# Side-chain substitutions in a nanobody directed at a short chain dehydrogenase

The target is a short chain dehydrogenase from Sphingomonadaceae.

Target sequence: MTTKYLIAFTNPVSVEQEQAYNDWYNGTHLPEVTALPGFRSAKRFKASASQLAGDPQFQYVALYELDDVETAVAALGKSAPDLTQTDTTAPEMQLIVVEEVFEHVPA

Starting nanobody, numbered sequentially rather than by an antibody scheme: QVQLQESGGGLVQAGGSLRLSCAASGSISSFNLMGWYRQAPGKQRELVAVIAGASTYYADSVKGRFTISRDNAKNTVYLQMDSLRPEDTAVYYCNAFNWYNGRYDYWGQGTQVTVSS

Predicted structure:
Amino acid sequence: MTTKYLIAFTNPVSVEQEQAYNDWYNGTHLPEVTALPGFRSAKRFKASASQLAGDPQFQYVALYELDDVETAVAALGKSAPDLTQTDTTAPEMQLIVVEEVFEHVPA
Amino acid sequence: QVQLQESGGGLVQAGGSLRLSCAASGSISSFNLMGWYRQAPGKQRELVAVIAGASTYYADSVKGRFTISRDNAKNTVYLQMDSLRPEDTAVYYCNAFNWYNGRYDYWGQGTQVTVSS
């Protein structure tokens, strides 16, 4: 049994709205989603000023740890109309469910 | 600017089948969750089925009878409805959710399904 994650790539709709987007995401969206069945926890990242290749398409990443993928997807589908929405998030996004296939730990 | 249009509704006798189609005017490959909802007269709209990638969810009232699928190449989502019952009578709406921004949640106009006994 391997741990699975939902990774969400998003942007604020504008620089002007970035603070509101983060306030909503951190204070409302993450709590609402992680309270759903199948979700364990979440953390968010902002793209670093230092990049190894090209400009990133997305400036923010949310990483949700999942207890069970099918349960989590069902809960999102059922709850989607009732989740608190914002007008501060750009419509372009990418969501992917991943699972660990290998871990290397240096000696 | 995505428009969703349902088709395939109509009158059918109980025990019959219908296949609903939801055609999008643009690419649906960027939508993370698409689904079907229904609303019977005097009732609140309820979720029927949702598809996210390869994962699906069904309301208990339709499990084993309805099947949701999507064809990204045709920009279309389907709802196969088998073993129809009079209580399935409703207007059926397809939807594509952005999850975050309500200005980018798209709904179809709806298609009527009527199941006679």

All structures and binding outcomes described here are computed, and none rests on an experimental measurement.

## 1. Y57S

The first variant replaces Tyr57 in the binder's CDR2 with serine. The starting design, which serves as the baseline, cannot be placed reliably on the target, so the tyrosine has no assignable partners. Y57S yields a binder predicted to grip the target about as firmly as before. Ser57 rests against target Ala74, but the smaller side chain brings no evident advantage and is not retained.

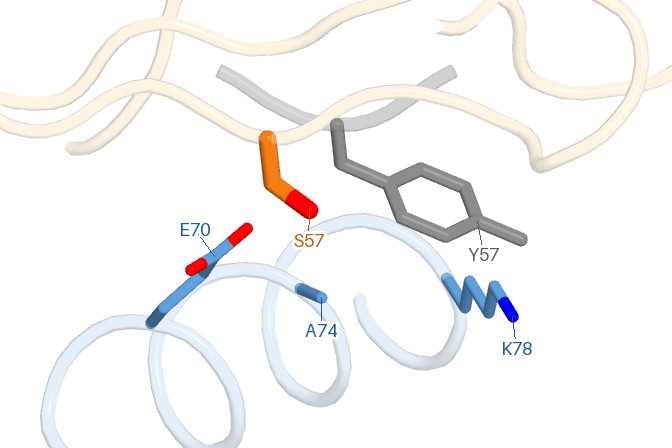
Y57S near target Glu70, Ala74 and Lys78, with the old side chain in gray, the new one in orange and target residues in blue. Here and below, any dashes link polar atoms that lie close in one sampled model; the text goes by what most predictions agree on, which may be fewer bonds.

## 2. G102R and Y104K

Two CDR3 residues, Gly102 and Tyr104, become positively charged; neither has defined contacts in the baseline. With G102R and Y104K, the binder likely ranks below the baseline. Its position on the target remains unresolved, so contacts cannot explain the decline, and both substitutions are dropped.

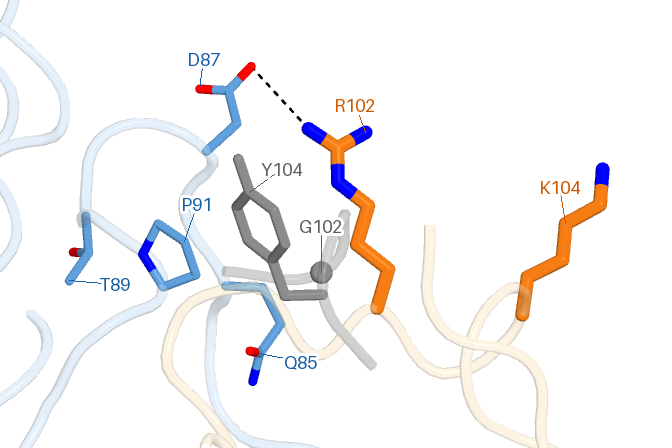
G102R and Y104K with target Gln85, Asp87, Thr89 and Pro91.

## 3. N101L

Asn101 of CDR3, also without known partners, is exchanged for leucine, which is similar in size but nonpolar. With N101L, predicted binding improves, and the complex takes on a defined arrangement. Leu101 lies against target Thr10, Thr89, Pro91 and Met93, and its backbone hydrogen-bonds to Thr89. This largely nonpolar patch probably suits leucine better than an amide, which must give up water to be buried. The variant becomes the baseline.

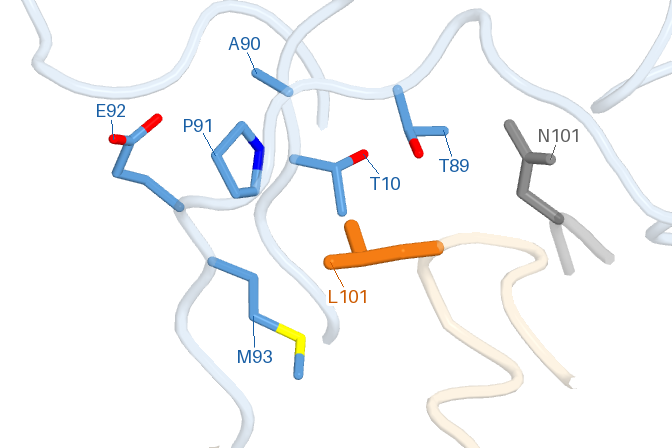
N101L beside target Thr10, Thr89, Pro91 and Met93, with the old binder superposed on the new pose.

## 4. N98L and R103Y

In CDR3, Asn98 only grazes target Met93, while Arg103 hydrogen-bonds to the backbone of target Thr89. After N98L and R103Y, the modelled interface is plausibly as stable as before. Leu98 finds no lasting partner, and Tyr103 preserves the bond to Thr89. Binder Tyr100 gains a backbone hydrogen bond to target Tyr25, while binder Phe31 loses target Leu95. These small changes may offset one another, and the baseline stands.

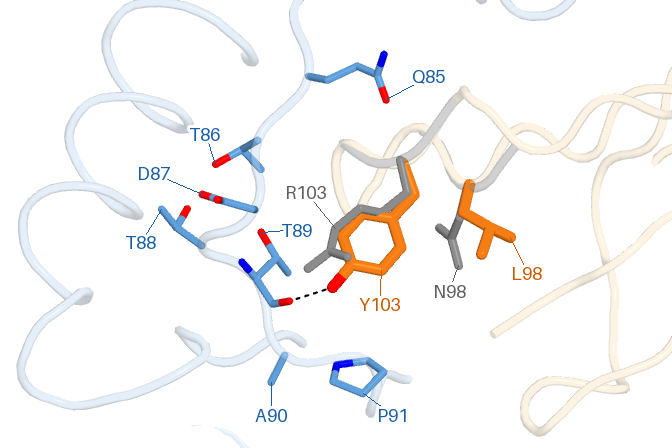
N98L and R103Y with the target segment from Gln85 to Pro91.

## 5. F97W and L101N

This variant enlarges binder Phe97, which contacts target Leu76 and Ala80, and returns Leu101, on the patch around target Pro91, to asparagine. The predicted outcome of F97W and L101N is a loss of binding. Trp97 additionally reaches target His29 and Leu83, but Asn101 merely brushes target Thr86. The binder shifts, gaining some contacts while its Trp99 loses a backbone hydrogen bond to target His29. Given variant 3, the missing leucine is a likely cause, though the tryptophan may contribute. Neither change is kept.

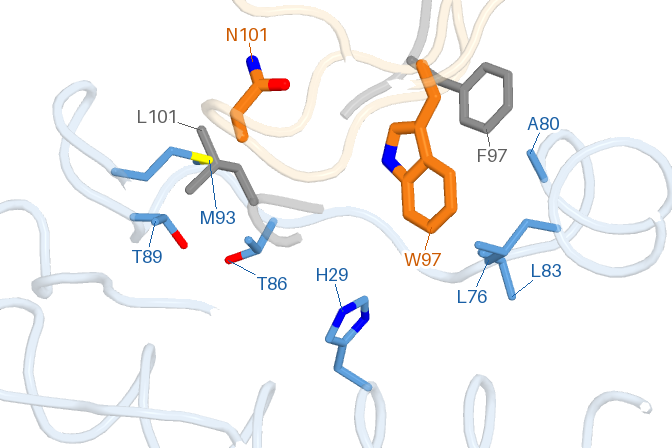
F97W and L101N with target His29, Leu76, Ala80, Leu83, Thr86 and Met93.

## 6. S55R and W99F

Ser55 in CDR2 touches target Val73. Trp99 in CDR3 fills a hydrophobic pocket formed by target Leu6, Val33, Phe39, Tyr64 and Leu76, with its backbone bonded to His29. Together, S55R and W99F yield a binder expected to grip less firmly than the baseline, and no reliable placement emerges. A smaller ring may underfill the pocket, or arginine may fit poorly beside Val73. The two effects cannot be separated, and the pair is discarded.

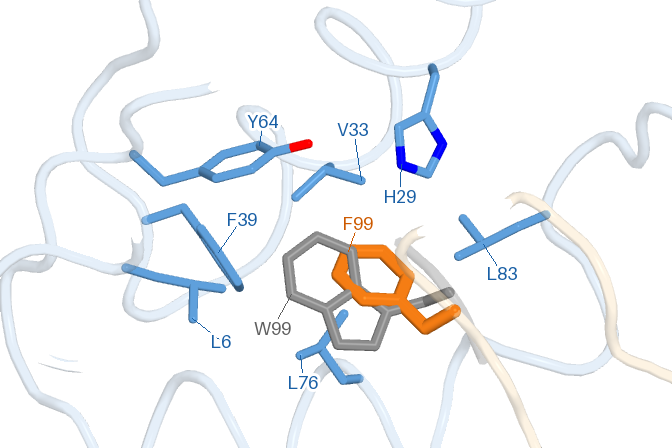
W99F among target Leu6, His29, Val33, Phe39, Tyr64 and Leu76.

## 7. W99D and Y104P

Here the pocket residue Trp99 becomes aspartate and binder Tyr104 becomes proline. The tyrosine lies along target Leu83, Thr84 and Gln85 and forms a backbone hydrogen bond to Gln85. With W99D and Y104P, the binder likely ranks below the baseline, which is retained. The variant has no well-defined binding mode. Either change could be responsible, since a carboxylate is costly to bury among nonpolar residues, and proline lacks both the aromatic ring and a backbone NH.

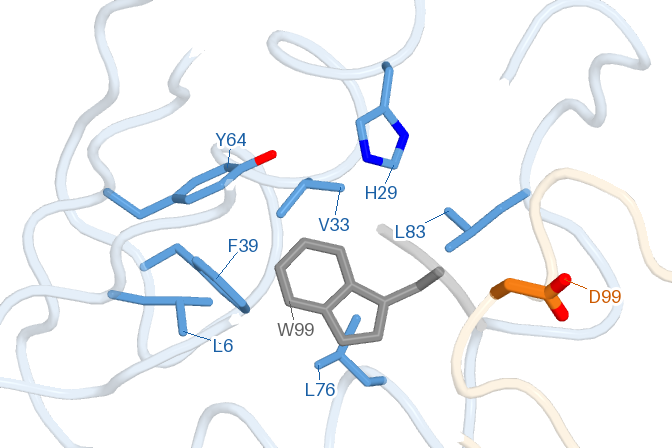
W99D among target Leu6, Val33, Phe39, Tyr64 and Leu76, with the variant superposed on the earlier design's pose.

## 8. L101N and Y104D

These substitutions make two CDR3 side chains polar: Leu101, which covers target Pro91 and Met93, and Tyr104, which runs along target Leu83 to Gln85. With L101N and Y104D, predicted binding weakens sharply. The binder no longer settles in a defined position, probably because the loop loses nonpolar surface at both sites. The baseline is unchanged.

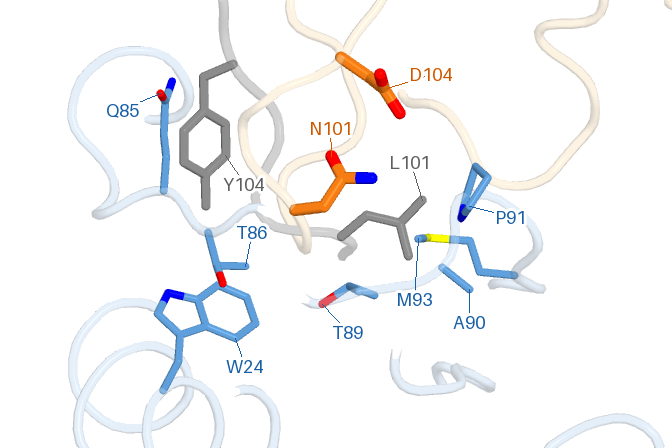
L101N and Y104D with target Gln85, Thr86, Thr89, Pro91 and Met93.

## 9. W99I

Binder Trp99, seated in the pocket lined by target Phe39 and Tyr64, is now changed alone, to isoleucine. After W99I, the modelled interface is plausibly less stable, and the binder's placement becomes uncertain. Isoleucine is hydrophobic but much smaller, which suggests that, in this baseline, nothing adequately fills the space the indole leaves. The baseline keeps Trp99.

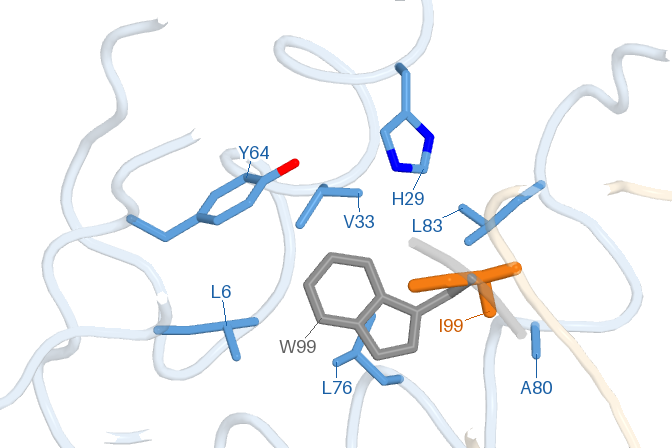
W99I with target Leu6, His29, Val33, Tyr64, Leu76, Ala80 and Leu83.

## 10. D105E

Asp105 of CDR3 rests against target Gln85, and glutamate extends it by one methylene without altering the charge. The predicted outcome of D105E is a large loss of binding, with no dependable structure for the complex. The longer side chain may place its charge unfavorably or disturb the loop, but the modest original contact does not explain so large an effect. The substitution is rejected.

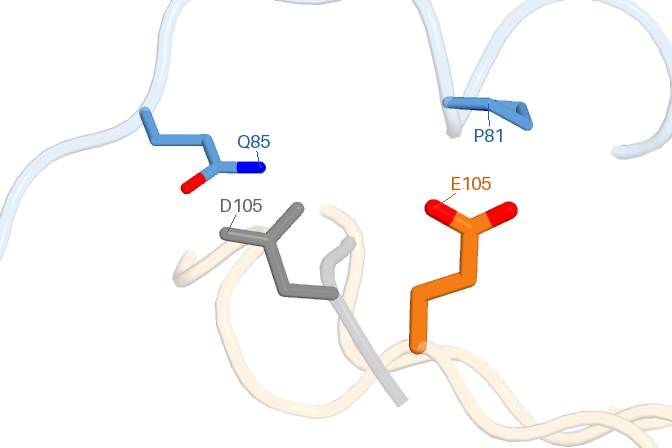
D105E near target Pro81 and Gln85.

## 11. G102N and R103L

Binder Gly102 forms a backbone-to-backbone hydrogen bond with target Thr86, and Arg103 bonds to the backbone of target Thr89. G102N and R103L yield a binder predicted to hold the target less firmly than the baseline. Asn102 has no persistent contact, and Leu103 only skims target Gln85. The binder moves, and its Trp99 loses target Leu6, Val33 and the bond to His29. The hydrogen bonds from positions 102 and 103 may therefore help align the whole loop. Both original residues stay.

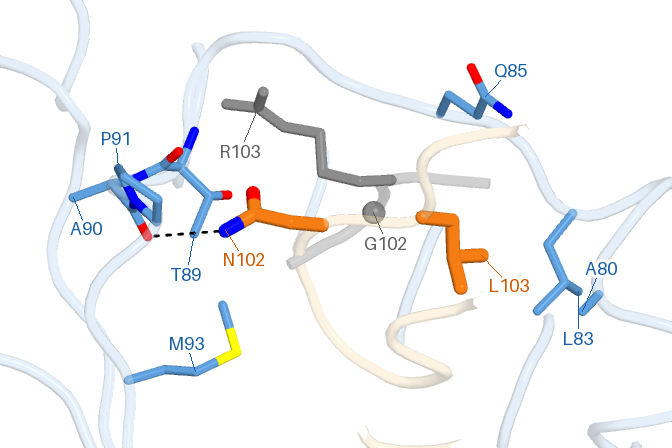
G102N and R103L with target Leu83, Gln85, Thr89, Pro91 and Met93.

## 12. V50P

Val50, at the start of CDR2, sits against Gly77 in a target helix. With V50P, the binder likely ranks far below the baseline and cannot be positioned with confidence. Proline restricts the backbone and removes a hydrogen-bond donor, so it may distort the nanobody strand that faces this helix. Valine is retained.

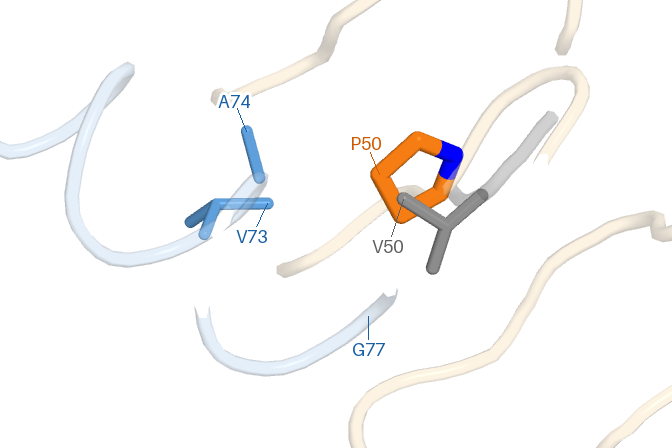
V50P opposite target Val73, Ala74 and Gly77.

## 13. Y100T and L101F

Binder Tyr100 contacts target Leu6, Met93 and Leu95, and its neighbor Leu101 covers target Thr10, Thr89, Pro91 and Met93. With Y100T and L101F, predicted binding holds steady. Thr100 keeps only Leu95, while Phe101 spreads over target Thr89, Ala90, Pro91 and Met93. Binder Leu33 gains target Gly77, but the hydrogen bonds to target Lys78 and His29 disappear, as does the contact of binder Phe31 with Leu95. The patch under position 101 seems to accept another hydrophobic shape, although the baseline remains as it is.

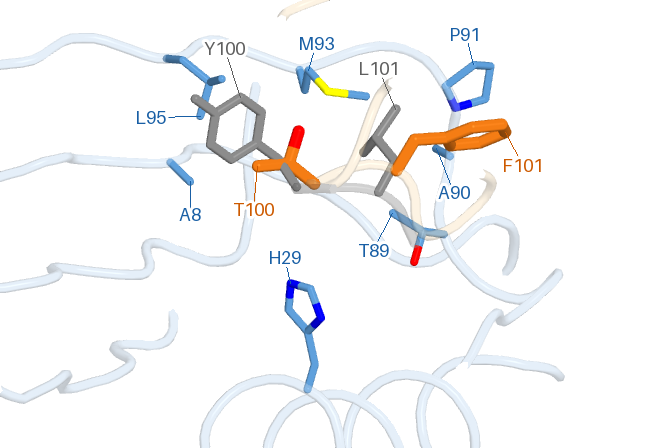
Y100T and L101F with target Thr89, Ala90, Pro91, Met93 and Leu95.

## 14. F31R and Y57R

Arginine replaces both Phe31 in CDR1, which touches target Leu95, and Tyr57, which lies on target Ala74 and Lys78 and hydrogen-bonds to the lysine. After F31R and Y57R, the modelled interface is plausibly much less stable, and no clear binding mode survives. One new positive charge would face a leucine and the other a lysine, so either could be unfavorable. Neither is adopted.

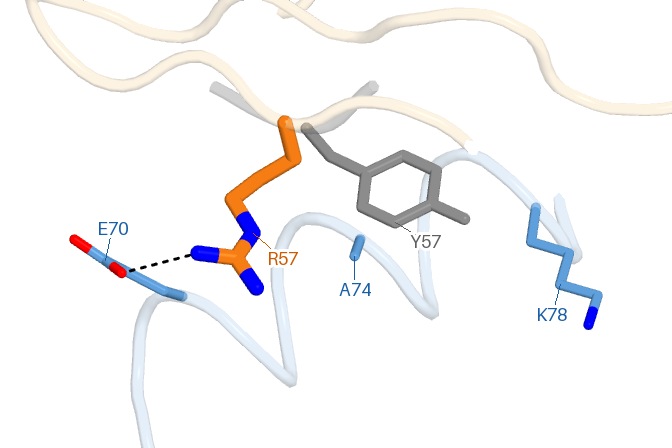
Y57R near target Glu70, Ala74 and Lys78.

## 15. T56E and R103Y

Thr56 in CDR2 makes only glancing contact with target Glu70, and binder Arg103 bonds to the backbone of target Thr89. The predicted outcome of T56E and R103Y is a large loss of binding, with the binder's position left undetermined. Because R103Y is tolerated alongside N98L in variant 4, suspicion falls on Glu56, which may be repelled by Glu70, though T56E is not tested alone. The baseline stands.

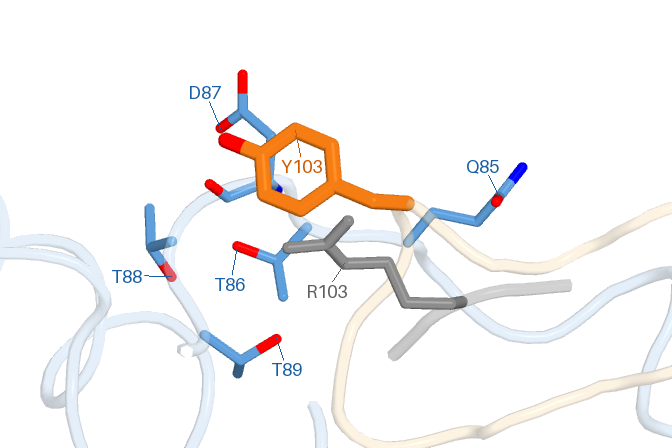
R103Y beside target Gln85 to Thr89, with the variant superposed on the earlier design's pose.

## 16. S55V and Y100W

This variant alters binder Ser55, beside target Val73, and Tyr100, which contacts target Leu6, Met93 and Leu95. S55V and Y100W yield a binder predicted to grip more firmly than the baseline. Val55 touches target Glu70 as well as Val73, Trp100 retains only Leu95, and binder Trp99 now also rests against target His29. Added nonpolar surface may account for the gain, but the contacts do not show which substitution matters more. Both enter the new baseline.

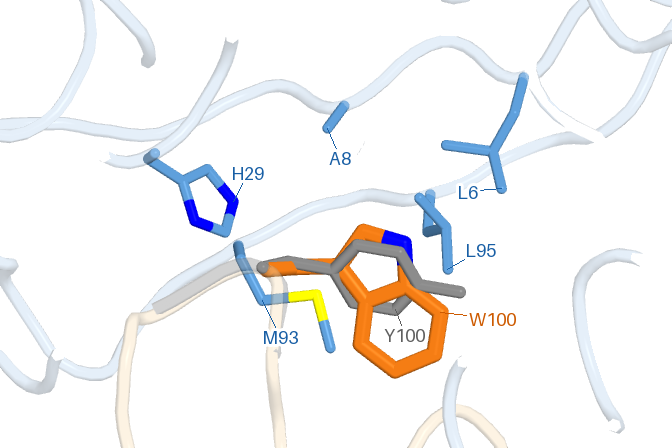
Y100W with target Leu6, Ala8, His29, Met93 and Leu95.

## 17. L101V

In this baseline, binder Leu101 contacts target Thr89, Pro91 and Met93 and keeps its backbone bond to Thr89. With L101V, the binder likely ranks alongside the baseline. Val101 loses Pro91 but preserves the rest, while binder Val50 gains target Val73 and binder Trp100 forms a backbone bond to target Tyr25. Hydrophobic character appears to matter more than exact size at this position. Leucine is carried forward.

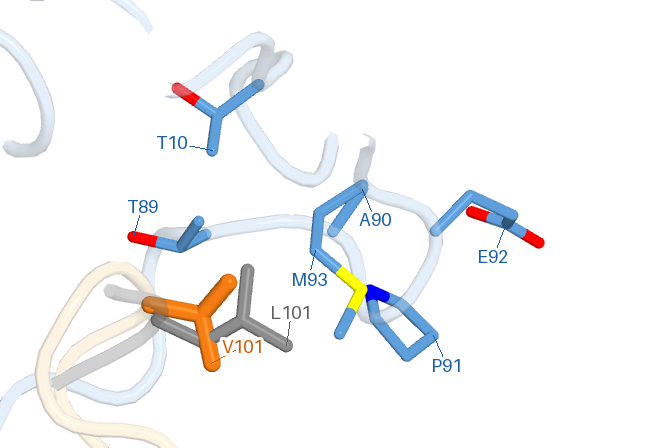
L101V with target Thr10, Thr89, Pro91 and Met93.

## 18. Y57V

Binder Tyr57, which lies on target Ala74 and Lys78 and hydrogen-bonds to the latter, is shortened to valine. With Y57V, predicted binding is essentially unchanged. Val57 contacts target Glu70, Val73 and Ala74, and binder Val50 also reaches Val73. This packing along the helix may compensate for the lost bond, which appears dispensable. The baseline keeps its tyrosine.

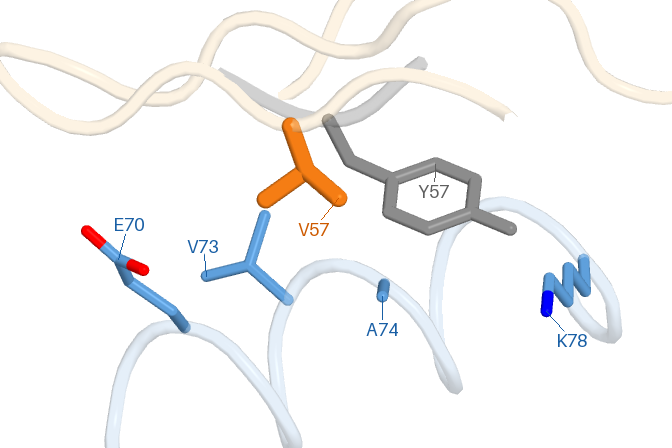
Y57V with target Glu70, Val73, Ala74 and Lys78.

## 19. W99I and D105N

Binder Trp99 occupies the pocket of target Leu6, His29, Val33, Phe39, Tyr64 and Leu76, and Asp105 touches target Gln85. After W99I and D105N, the modelled interface is plausibly far more stable. Ile99 keeps the backbone bond to His29 but lies against target Leu76, Ala80 and Leu83, and Asn105 has no steady partner. Binder Trp100 now reaches Leu6, Phe39, Tyr64 and Leu76, while binder Phe97 trades Leu76 for target Pro81.

W99I alone lowers predicted binding in variant 9, where position 100 is tyrosine. The likely difference is that Trp100 can take over the vacated pocket, although Val55 and the removal of charge at position 105 may also contribute. This variant becomes the baseline.

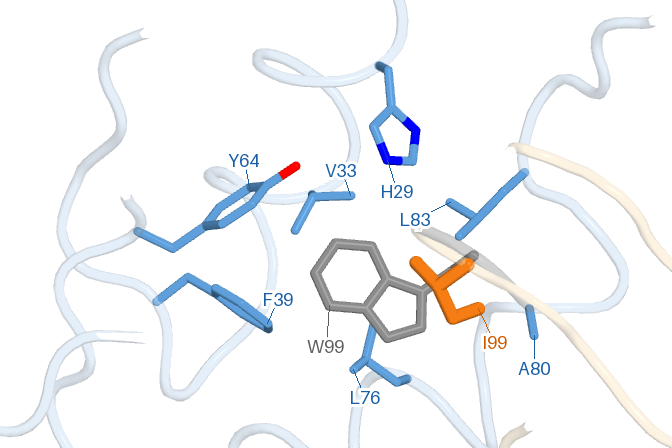
W99I with target His29, Val33, Phe39, Tyr64, Leu76, Ala80 and Leu83.

## The resulting design and the target's preferences

Variant 19 is the best design overall. It carries S55V, W99I, Y100W, N101L and D105N, has a confidently modelled interface, and is predicted to bind far better than the starting nanobody.

Final sequence: QVQLQESGGGLVQAGGSLRLSCAASGSISSFNLMGWYRQAPGKQRELVAVIAGAVTYYADSVKGRFTISRDNAKNTVYLQMDSLRPEDTAVYYCNAFNIWLGRYNYWGQGTQVTVSS

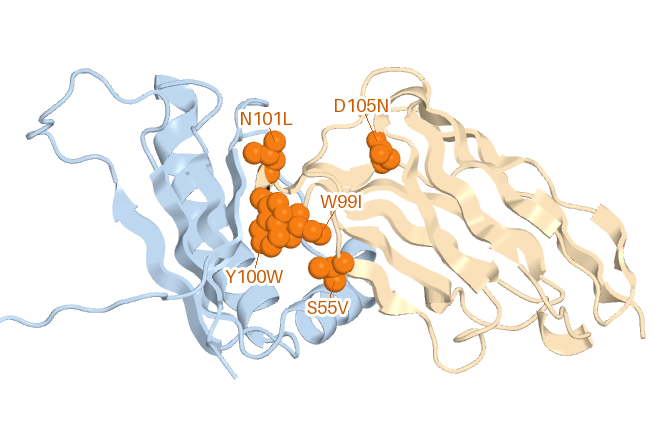
The whole final complex, with the target in pale blue, the binder in pale orange and side chains that differ from the start as orange spheres.

The predictions favor an interface led by a hydrophobic CDR3. The target pocket around Leu6, Phe39, Tyr64 and Leu76 prefers a large aromatic side chain, supplied best by Trp100 with the smaller Ile99 beside it. Binder position 101 needs a nonpolar residue over target Thr89, Pro91 and Met93, where leucine and valine serve, as does phenylalanine in combination with Y100T. Hydrogen bonds appear to align the loop, linking binder Ile99 to target His29, Trp100 to Tyr25, Leu101 and Arg103 to Thr89, Gly102 to Thr86, and Tyr104 to Gln85.

Around this core, the favored design keeps aromatic residues at binder positions 31, 97 and 104. Compact nonpolar residues at 50 and 55 meet target Val73, while position 57 accepts tyrosine or valine. The predictions disfavor leaving the pocket without a tryptophan, asparagine at 101, proline at 50 and glutamate at 105. On the weaker evidence of paired substitutions, they also argue against replacing Gly102, placing charge on the hydrophobic contacts, or setting like charges opposite target Glu70 and Lys78.